# Shaping a nanobody against a DUF721 protein

The target is a bacterial protein containing a DUF721 domain. Its site has a helical part, where greasy residues lie beside acidic ones, and an adjoining stretch of strands that carries a lysine.

Target sequence: MDKLSDFLNSSLNNKGLSGATGGAVVCFWADEWGKGRFKPISYFRGVLKVSVDSASAAQELQMESHKLIKHLNLIAAQNNGPKVREIRIVNIE

Starting nanobody: QVQLVESGGALVQPGGSLRLSCAASGFTLRDYFVRWYRQAPGKEREWVAGMLYSLGLTSYEDSVKGRFTISRDDARNTVYLQMNSLKPEDTAVYYCNVFLNRDYWGQGTQVTVSS

The predicted pose of the binder on its target:
């Protein structure tokens, strides 16, 4: 187990917090992966909702969504966190 | 009513420092993912940094990493952005953002880095 995994598990266990904290964790790691190319909005029951600021950004994210899902689920498996099954684009500016 | 108010923006010289504040009312920041964005004139709003404080997690856009630091003060229900080694390209209106049942934004605070 790596240092980050140990930290996340300890923090979640120590606080005993609900799925709201788990959903915020998904959004946080999606931001870290995406570095502003899209905006993670919320997570609920396997669905990560995101917004983008252009049609081209939407197309890029759709093409990469399986990589993002795989990345987020690796983190979830390492930290006993919530799983992602779908990236849903809910707003295009 | 939910409200975010940014403050601390100023005119500073290159290499200078500023500390921005985002004060929250109508909800407790403690359990939320808080983000900073910025928007330069004629450009789209861009993500700068994010914090999930209850878990001690922070992340930063590559161009600000090592120069900017997010922190919070739970007693004041406030998030800070410490900006060091400021550059002219950091000139922008800075906004804080949370998602509760929808996105909430502050009004923004102007940072100008110019000699």
């Amino acid at each position: 187990m790596d240092k980050l995994s140990d930290f996340l598990n300890s923090s979640l266990n120590n606080k005993g917090l609900s799925g709201a904290t788990g959903g915020a964790v998904v959004c946080f790691w999606a931001d870290e992966w995406g570095k502003g190319r899209f905006k993670p909005i919320s997570y609920f029951r396997g669905v990560l909702k995101v917004s983008v600021d252009s049609a081209s950004a939407a197309q890029e994210l759709q093409m990469e969504s399986h990589k993002l899902i795989k990345h987020l689920n690796l983190i979830a498996a390492q930290n006993n966190g919530p799983k992602v099954r779908e990236i849903r684009i809910v707003n295009i500016e | 009513q939910v409200q975010l108010v940014e403050s601390g923006g100023a005119l500073v010289q290159p290499g200078g420092s500023l500390r921005l504040s985002c004060a929250a009312s109508g909800f407790t920041l403690r359990d939320y993912f808080v983000r900073w964005y910025r928007q330069a004139p004629g450009k789209e709003r861009e993500w700068v940094a994010g914090m999930l404080y209850s878990l001690g997690l922070t992340s930063y856009e590559d161009s600000v990493k090592g120069r900017f630091t997010i922190s919070r003060d739970d007693a004041r229900n406030t998030v800070y952005l410490q900006m060091n080694s400021l550059k002219p390209e950091d000139t922008a209106v800075y906004y804080c953002n949370v998602f509760l049942n929808r996105d909430y934004w502050g009004q923004g605070t102007q940072v100008t880095v110019s000699s």

Numbering is sequential along each chain, with no antibody scheme applied. Every structure and binding outcome here comes from computation, and none has been measured. Each step mutates the working design, the best nanobody so far, and is judged against it.

## Step 1: L to Y at position 57, S to K at position 59

In the binder's CDR2 loop, L57 rests on target F7, L8 and F28, and S59 also meets F28. Which binds more tightly, the variant or the working design?

Prediction: The working design, by far.

The variant has no reliable pose. Two larger side chains may crowd the surface around F28.

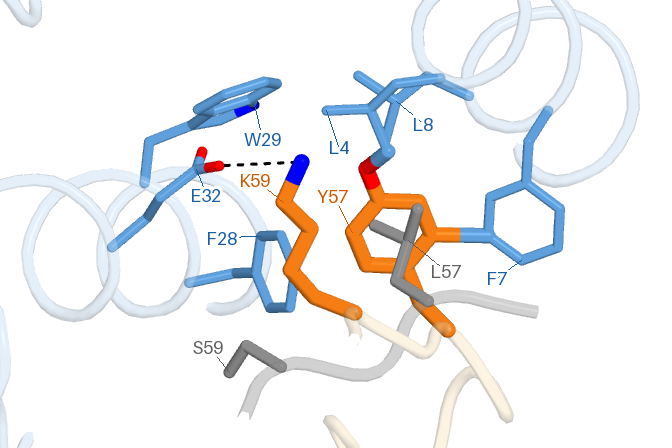
L to Y at position 57 and S to K at position 59 near target F7, L8 and F28, with old side chains gray, new ones orange and target residues blue. Here and below, any dashes link polar atoms that lie close in one sampled model; a bond that most other predictions lack is treated as absent in the text.

## Step 2: L to V at position 52, F to M at position 99

Binder L52, in CDR2, covers target A24, V25 and F28, while F99, in CDR3, lies against target I41 and S42. Should these mutations raise affinity?

Prediction: No, a decrease is expected.

No convincing complex emerges. Both replacements are greasy, so shape may matter: valine has less reach, and methionine lacks a flat ring.

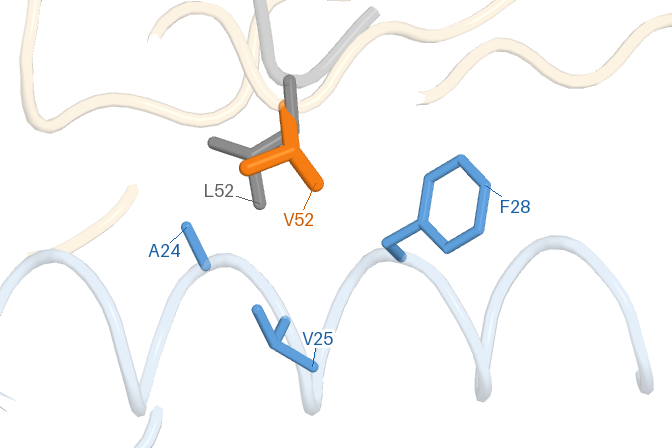
L to V at position 52 beside target A24, V25 and F28.

## Step 3: F to I at position 33, F to Y at position 99

Binder F33, in CDR1, contacts target C27, F28 and D31, and F99 contacts target I41 and S42. Is this pair affinity-enhancing or affinity-reducing?

Prediction: Strongly enhancing, and the variant becomes the working design.

The pose shifts. I33 keeps the same partners, while Y99 packs against target K39, I41 and S51 and hydrogen-bonds to N91. Binder R35 loses a hydrogen bond to the backbone of target P40, but two like-charge encounters also vanish: R35 with target K39, and binder E44 with target D53. A ring with a polar tip plausibly suits this mixed surface, though the smaller I33 may contribute too.

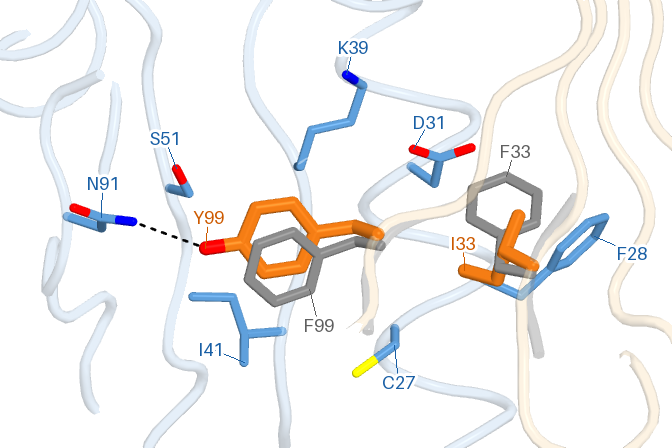
F to I at position 33 and F to Y at position 99 among target F28, K39, I41 and N91, with the old binder laid onto the new pose.

## Step 4: Y to R at position 99, D to R at position 103

Binder Y99 lies against target K39, I41 and S51, and D103, also in CDR3, forms a salt bridge with K39. Is there a binding penalty?

Prediction: Yes, a large one.

The variant finds no dependable placement. Two new positive charges probably repel K39, and the salt bridge loses its acid.

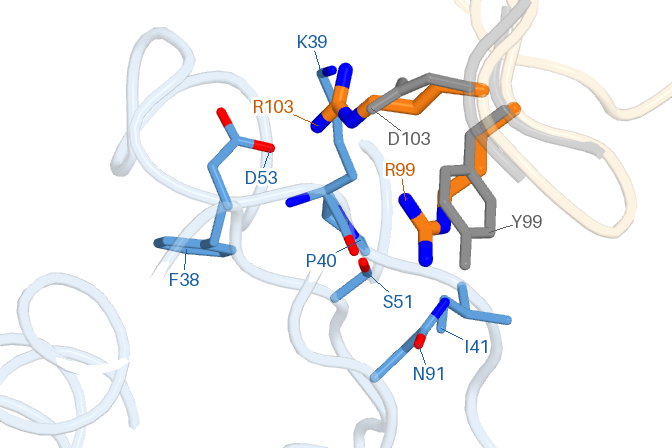
Y to R at position 99 and D to R at position 103 near target K39 and I41, laid onto the earlier pose.

## Step 5: G to M at position 50, M to V at position 51

Binder G50 and M51, in CDR2, only graze target F28. Which is the tighter binder, this variant or the working design?

Prediction: The working design, by a wide margin.

M50 reaches target F28, D31 and E32, while V51 still just brushes F28. The pose shifts, and binder I33, Y37 and Y99 lose contact with target D31, G36 and K39, respectively. Bulk in place of glycine may wedge the partners out of register.

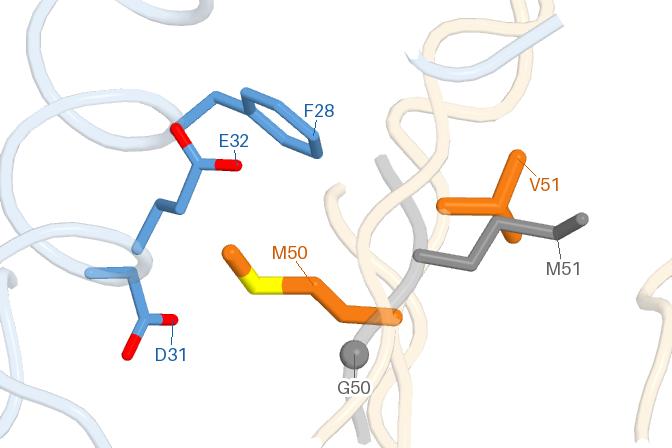
G to M at position 50 and M to V at position 51 near target F28, D31 and E32.

## Step 6: L to V at position 57, S to D at position 59

Binder L57 now sits on target F7 and F28, and S59 on target E32. Is an increase in affinity expected?

Prediction: No, a steep decrease.

The model cannot settle on a pose. Valine may fall short of the two rings, and aspartate would bring negative charge up to E32.

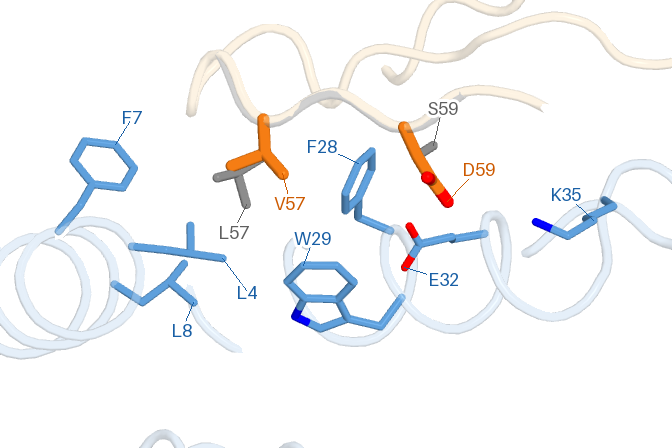
L to V at position 57 and S to D at position 59 near target F7, F28 and E32, laid onto the earlier pose.

## Step 7: T to S at position 28, N to D at position 101

Neither binder T28, in CDR1, nor N101, in CDR3, has a lasting target contact. Do these mutations enhance or reduce affinity?

Prediction: Neither, so the working design stays.

S28 remains clear of the target, and D101 only skims target E93. Binder Y99 gains a hydrogen bond to E93 while D103 comes near that same acid, effects that may cancel.

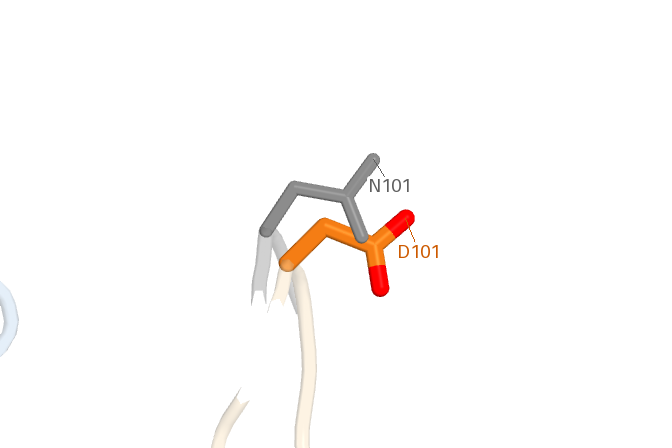
N to D at position 101, with no target residue close enough to draw.

## Step 8: L to W at position 52, L to M at position 57

These two binder leucines share target F28, with L52 also on A24 and V25, and L57 on F7. Does replacing them cost any binding?

Prediction: Yes, a great deal.

No trustworthy pose results. Tryptophan may be too broad for the helix face, and flexible methionine may fit less snugly than leucine.

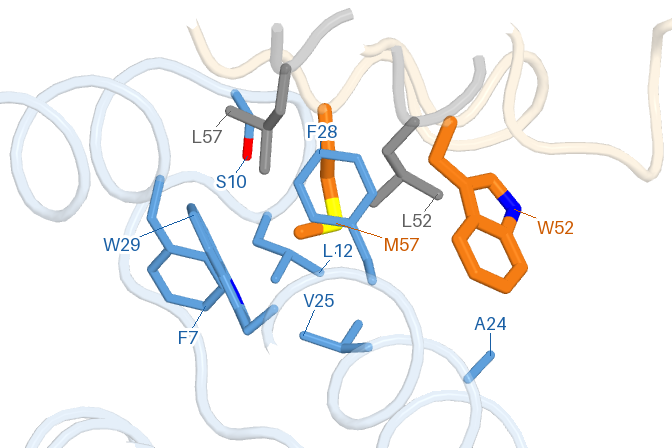
L to W at position 52 and L to M at position 57 near target F7, V25 and F28.

## Step 9: L to P at position 57, S to Y at position 59

Binder L57 covers target F7 and F28, and S59 meets target E32. Does the variant or the working design hold the target more tightly?

Prediction: The working design, by a long way.

The variant's placement is uncertain. Proline could distort the CDR2 backbone, and tyrosine needs much more room than serine.

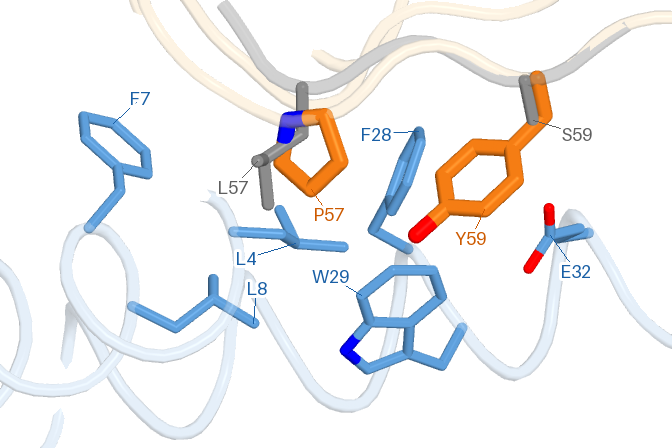
L to P at position 57 and S to Y at position 59 near target F7, F28 and E32, laid onto the earlier pose.

## Step 10: S to N at position 59, D to N at position 103

Binder S59 touches target E32, and D103 pairs with the charge of target K39. Will two asparagines increase affinity?

Prediction: No, it is expected to fall.

N59 contacts target F28 and E32. N103 packs on K39 and hydrogen-bonds to it, but a neutral amide cannot form the salt bridge, one likely cost. Other contacts rearrange too, with binder I33 leaving target D31 and Y99 leaving K39.

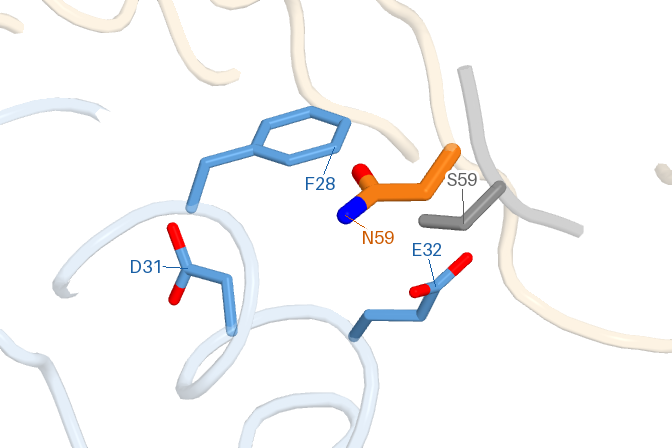
S to N at position 59 beside target F28, D31 and E32.

## Step 11: D to N at position 31, N to D at position 101

The binder's own D31, in CDR1, has no steady partner on the target, and neither does N101. Is the exchange enhancing or reducing?

Prediction: Neither, and the working design is kept.

Both new residues stay off the target, which probably explains why moving the charge matters so little.

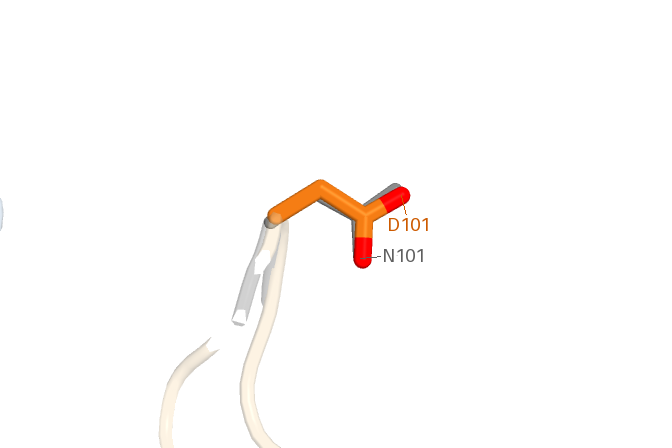
N to D at position 101, with no target residue near enough to show.

## Step 12: R to F at position 35, Y to F at position 99

Binder R35, in CDR1, packs on target D31 and K39 and forms a salt bridge with D31. Y99 hydrogen-bonds to target N91. Is there a penalty?

Prediction: Yes, a heavy one.

No credible pose is found. Phenylalanine can make neither polar bond. Since the starting design docks with F99, suspicion leans toward the loss of R35.

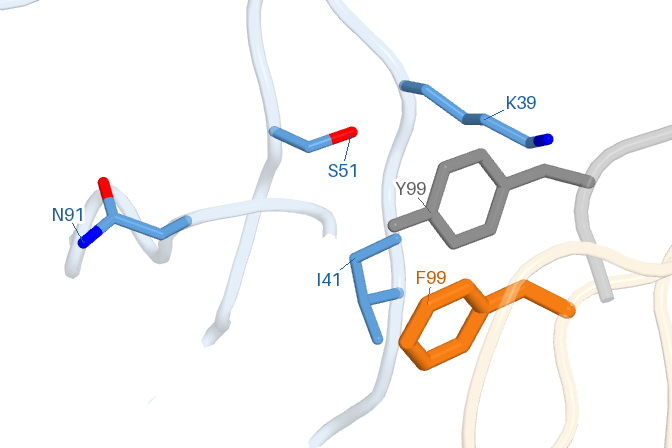
Y to F at position 99 among target K39, I41, S51 and N91.

## Step 13: R to D at position 35, Y to Q at position 99

Binder R35 pairs with target D31, and Y99 spans target K39, I41 and S51. Which binds better, the variant or the working design?

Prediction: The working design, by far.

The variant lacks a clear pose. Aspartate would turn attraction to D31 into repulsion, and glutamine offers hydrogen bonds without a ring for packing.

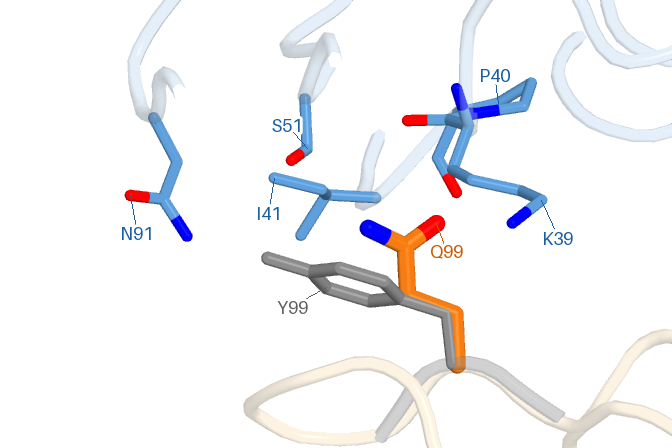
Y to Q at position 99 near target K39, I41 and N91, laid onto the earlier pose.

## Step 14: R to V at position 35, L to F at position 52

Binder R35 bridges to target D31, while L52 rests on target A24, V25 and F28. Should affinity go up?

Prediction: No, it should drop sharply.

Docking is inconclusive. Valine would leave D31 without its counter-charge, and phenylalanine may sit awkwardly on the helix.

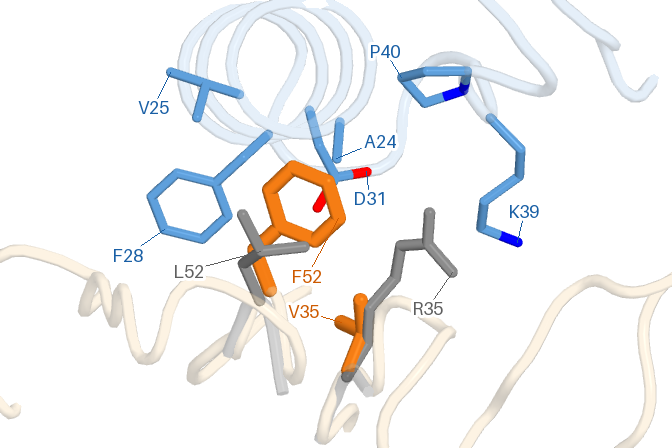
R to V at position 35 and L to F at position 52 near target V25, F28 and D31, laid onto the earlier pose.

## Step 15: L to F at position 52, N to Y at position 101

Binder L52 lies on target A24, V25 and F28, whereas N101 has no regular contact. Are two aromatic rings enhancing or reducing?

Prediction: Strongly reducing.

F52 keeps all of leucine's partners, and Y101 finds none. Elsewhere, binder I33 loses target D31, Y37 loses target G36 and K39, and E44 nears the like-charged target D53. The larger F52 may disturb the fit, though an indirect effect of Y101 remains possible.

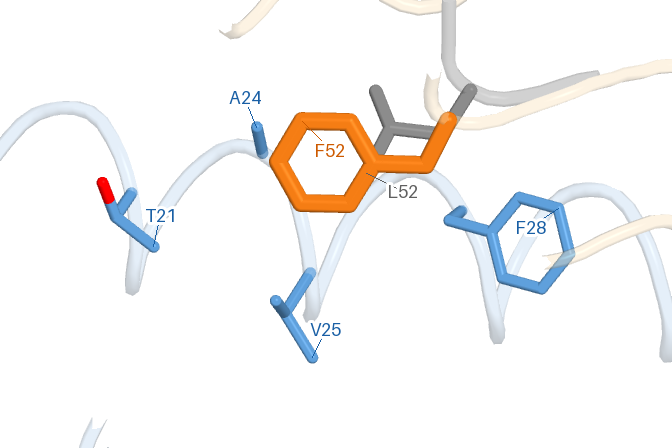
L to F at position 52 beside target T21, A24, V25 and F28.

## Step 16: L to V at position 57, Y to R at position 99

Binder L57 contacts target F7 and F28, and Y99 lies against target K39, I41 and S51. Is there a price in binding?

Prediction: Yes, a high one.

No stable placement emerges. Even with binder D103 retained, arginine may be unwelcome beside K39, and valine may thin the helical packing.

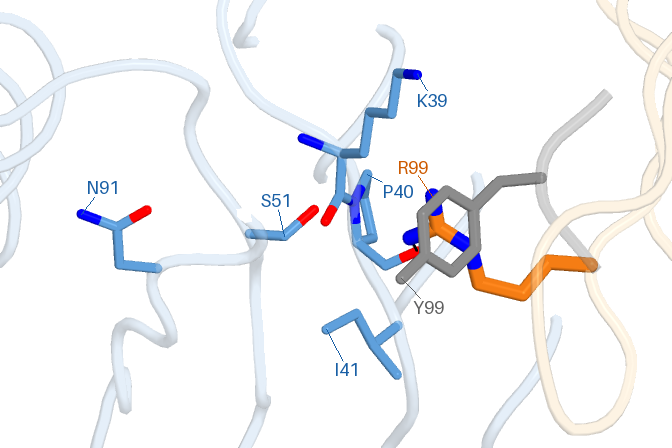
Y to R at position 99 near target K39, I41, S51 and N91.

## Step 17: R to G at position 35, L to Y at position 52

Binder R35 supplies the salt bridge to target D31, and L52 covers target A24, V25 and F28. Which binds more tightly, variant or working design?

Prediction: The working design, by a large margin.

The complex is poorly defined. Glycine removes both charge and packing, while tyrosine brings bulk and a hydroxyl to a greasy patch.

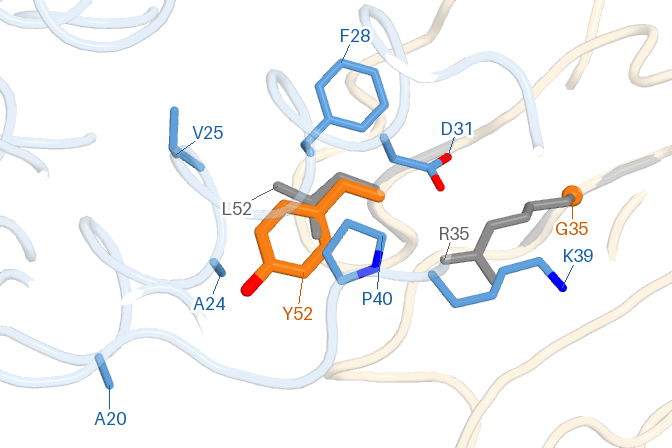
R to G at position 35 and L to Y at position 52 near target V25, F28 and D31, laid onto the earlier pose.

## Step 18: L to K at position 100, N to D at position 101

Binder L100 and N101 are CDR3 neighbours with no persistent target contact. Is affinity expected to increase?

Prediction: Yes, an increase is expected, and the variant becomes the working design.

Neither new residue holds the target, although binder W47 gains packing on target G36, and binder N97 on target K39. These contacts do not explain how the mutations act. D101 appears in two neutral variants, which hints at K100 or the combination, perhaps through loop shape.

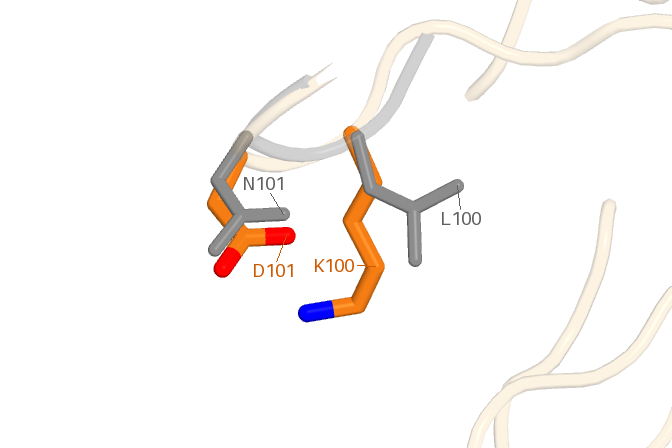
L to K at position 100 and N to D at position 101, with no target residue close enough to draw.

## What this target wants

The best design overall carries the mutations of steps 3 and 18: I33, Y99, K100 and D101. It is predicted to bind far better than the start, with moderate confidence in the modelled interface.

Final sequence: QVQLVESGGALVQPGGSLRLSCAASGFTLRDYIVRWYRQAPGKEREWVAGMLYSLGLTSYEDSVKGRFTISRDDARNTVYLQMNSLKPEDTAVYYCNVYKDRDYWGQGTQVTVSS

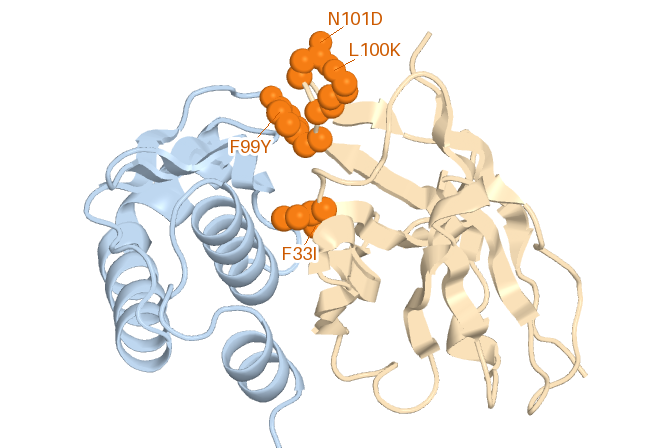
The final complex, with the target pale blue, the binder pale orange and side chains that differ from the start as orange spheres.

Every mutation is tested in a pair, so preferences at single positions are inferences. On the helices, the predictions favor medium-sized aliphatic side chains: binder I33, L52 and L57 surround target F28, and L55 meets target F7. They also favor keeping binder G50 and S59 small.

Two salt bridges appear to anchor the interface, binder R35 to target D31 and binder D103 to target K39. At binder position 99, the predictions favor tyrosine, its ring on target K39, I41 and S51 and its hydrogen bonds reaching N91 and E93. The binder's framework residues Y37 and W47 add packing around target G36, and the K100 and D101 pair seems to help indirectly.

The predictions argue against removing either salt bridge, placing positive charge beside target K39 or negative charge beside target E32, and reshaping the CDR2 side chains that meet target F28.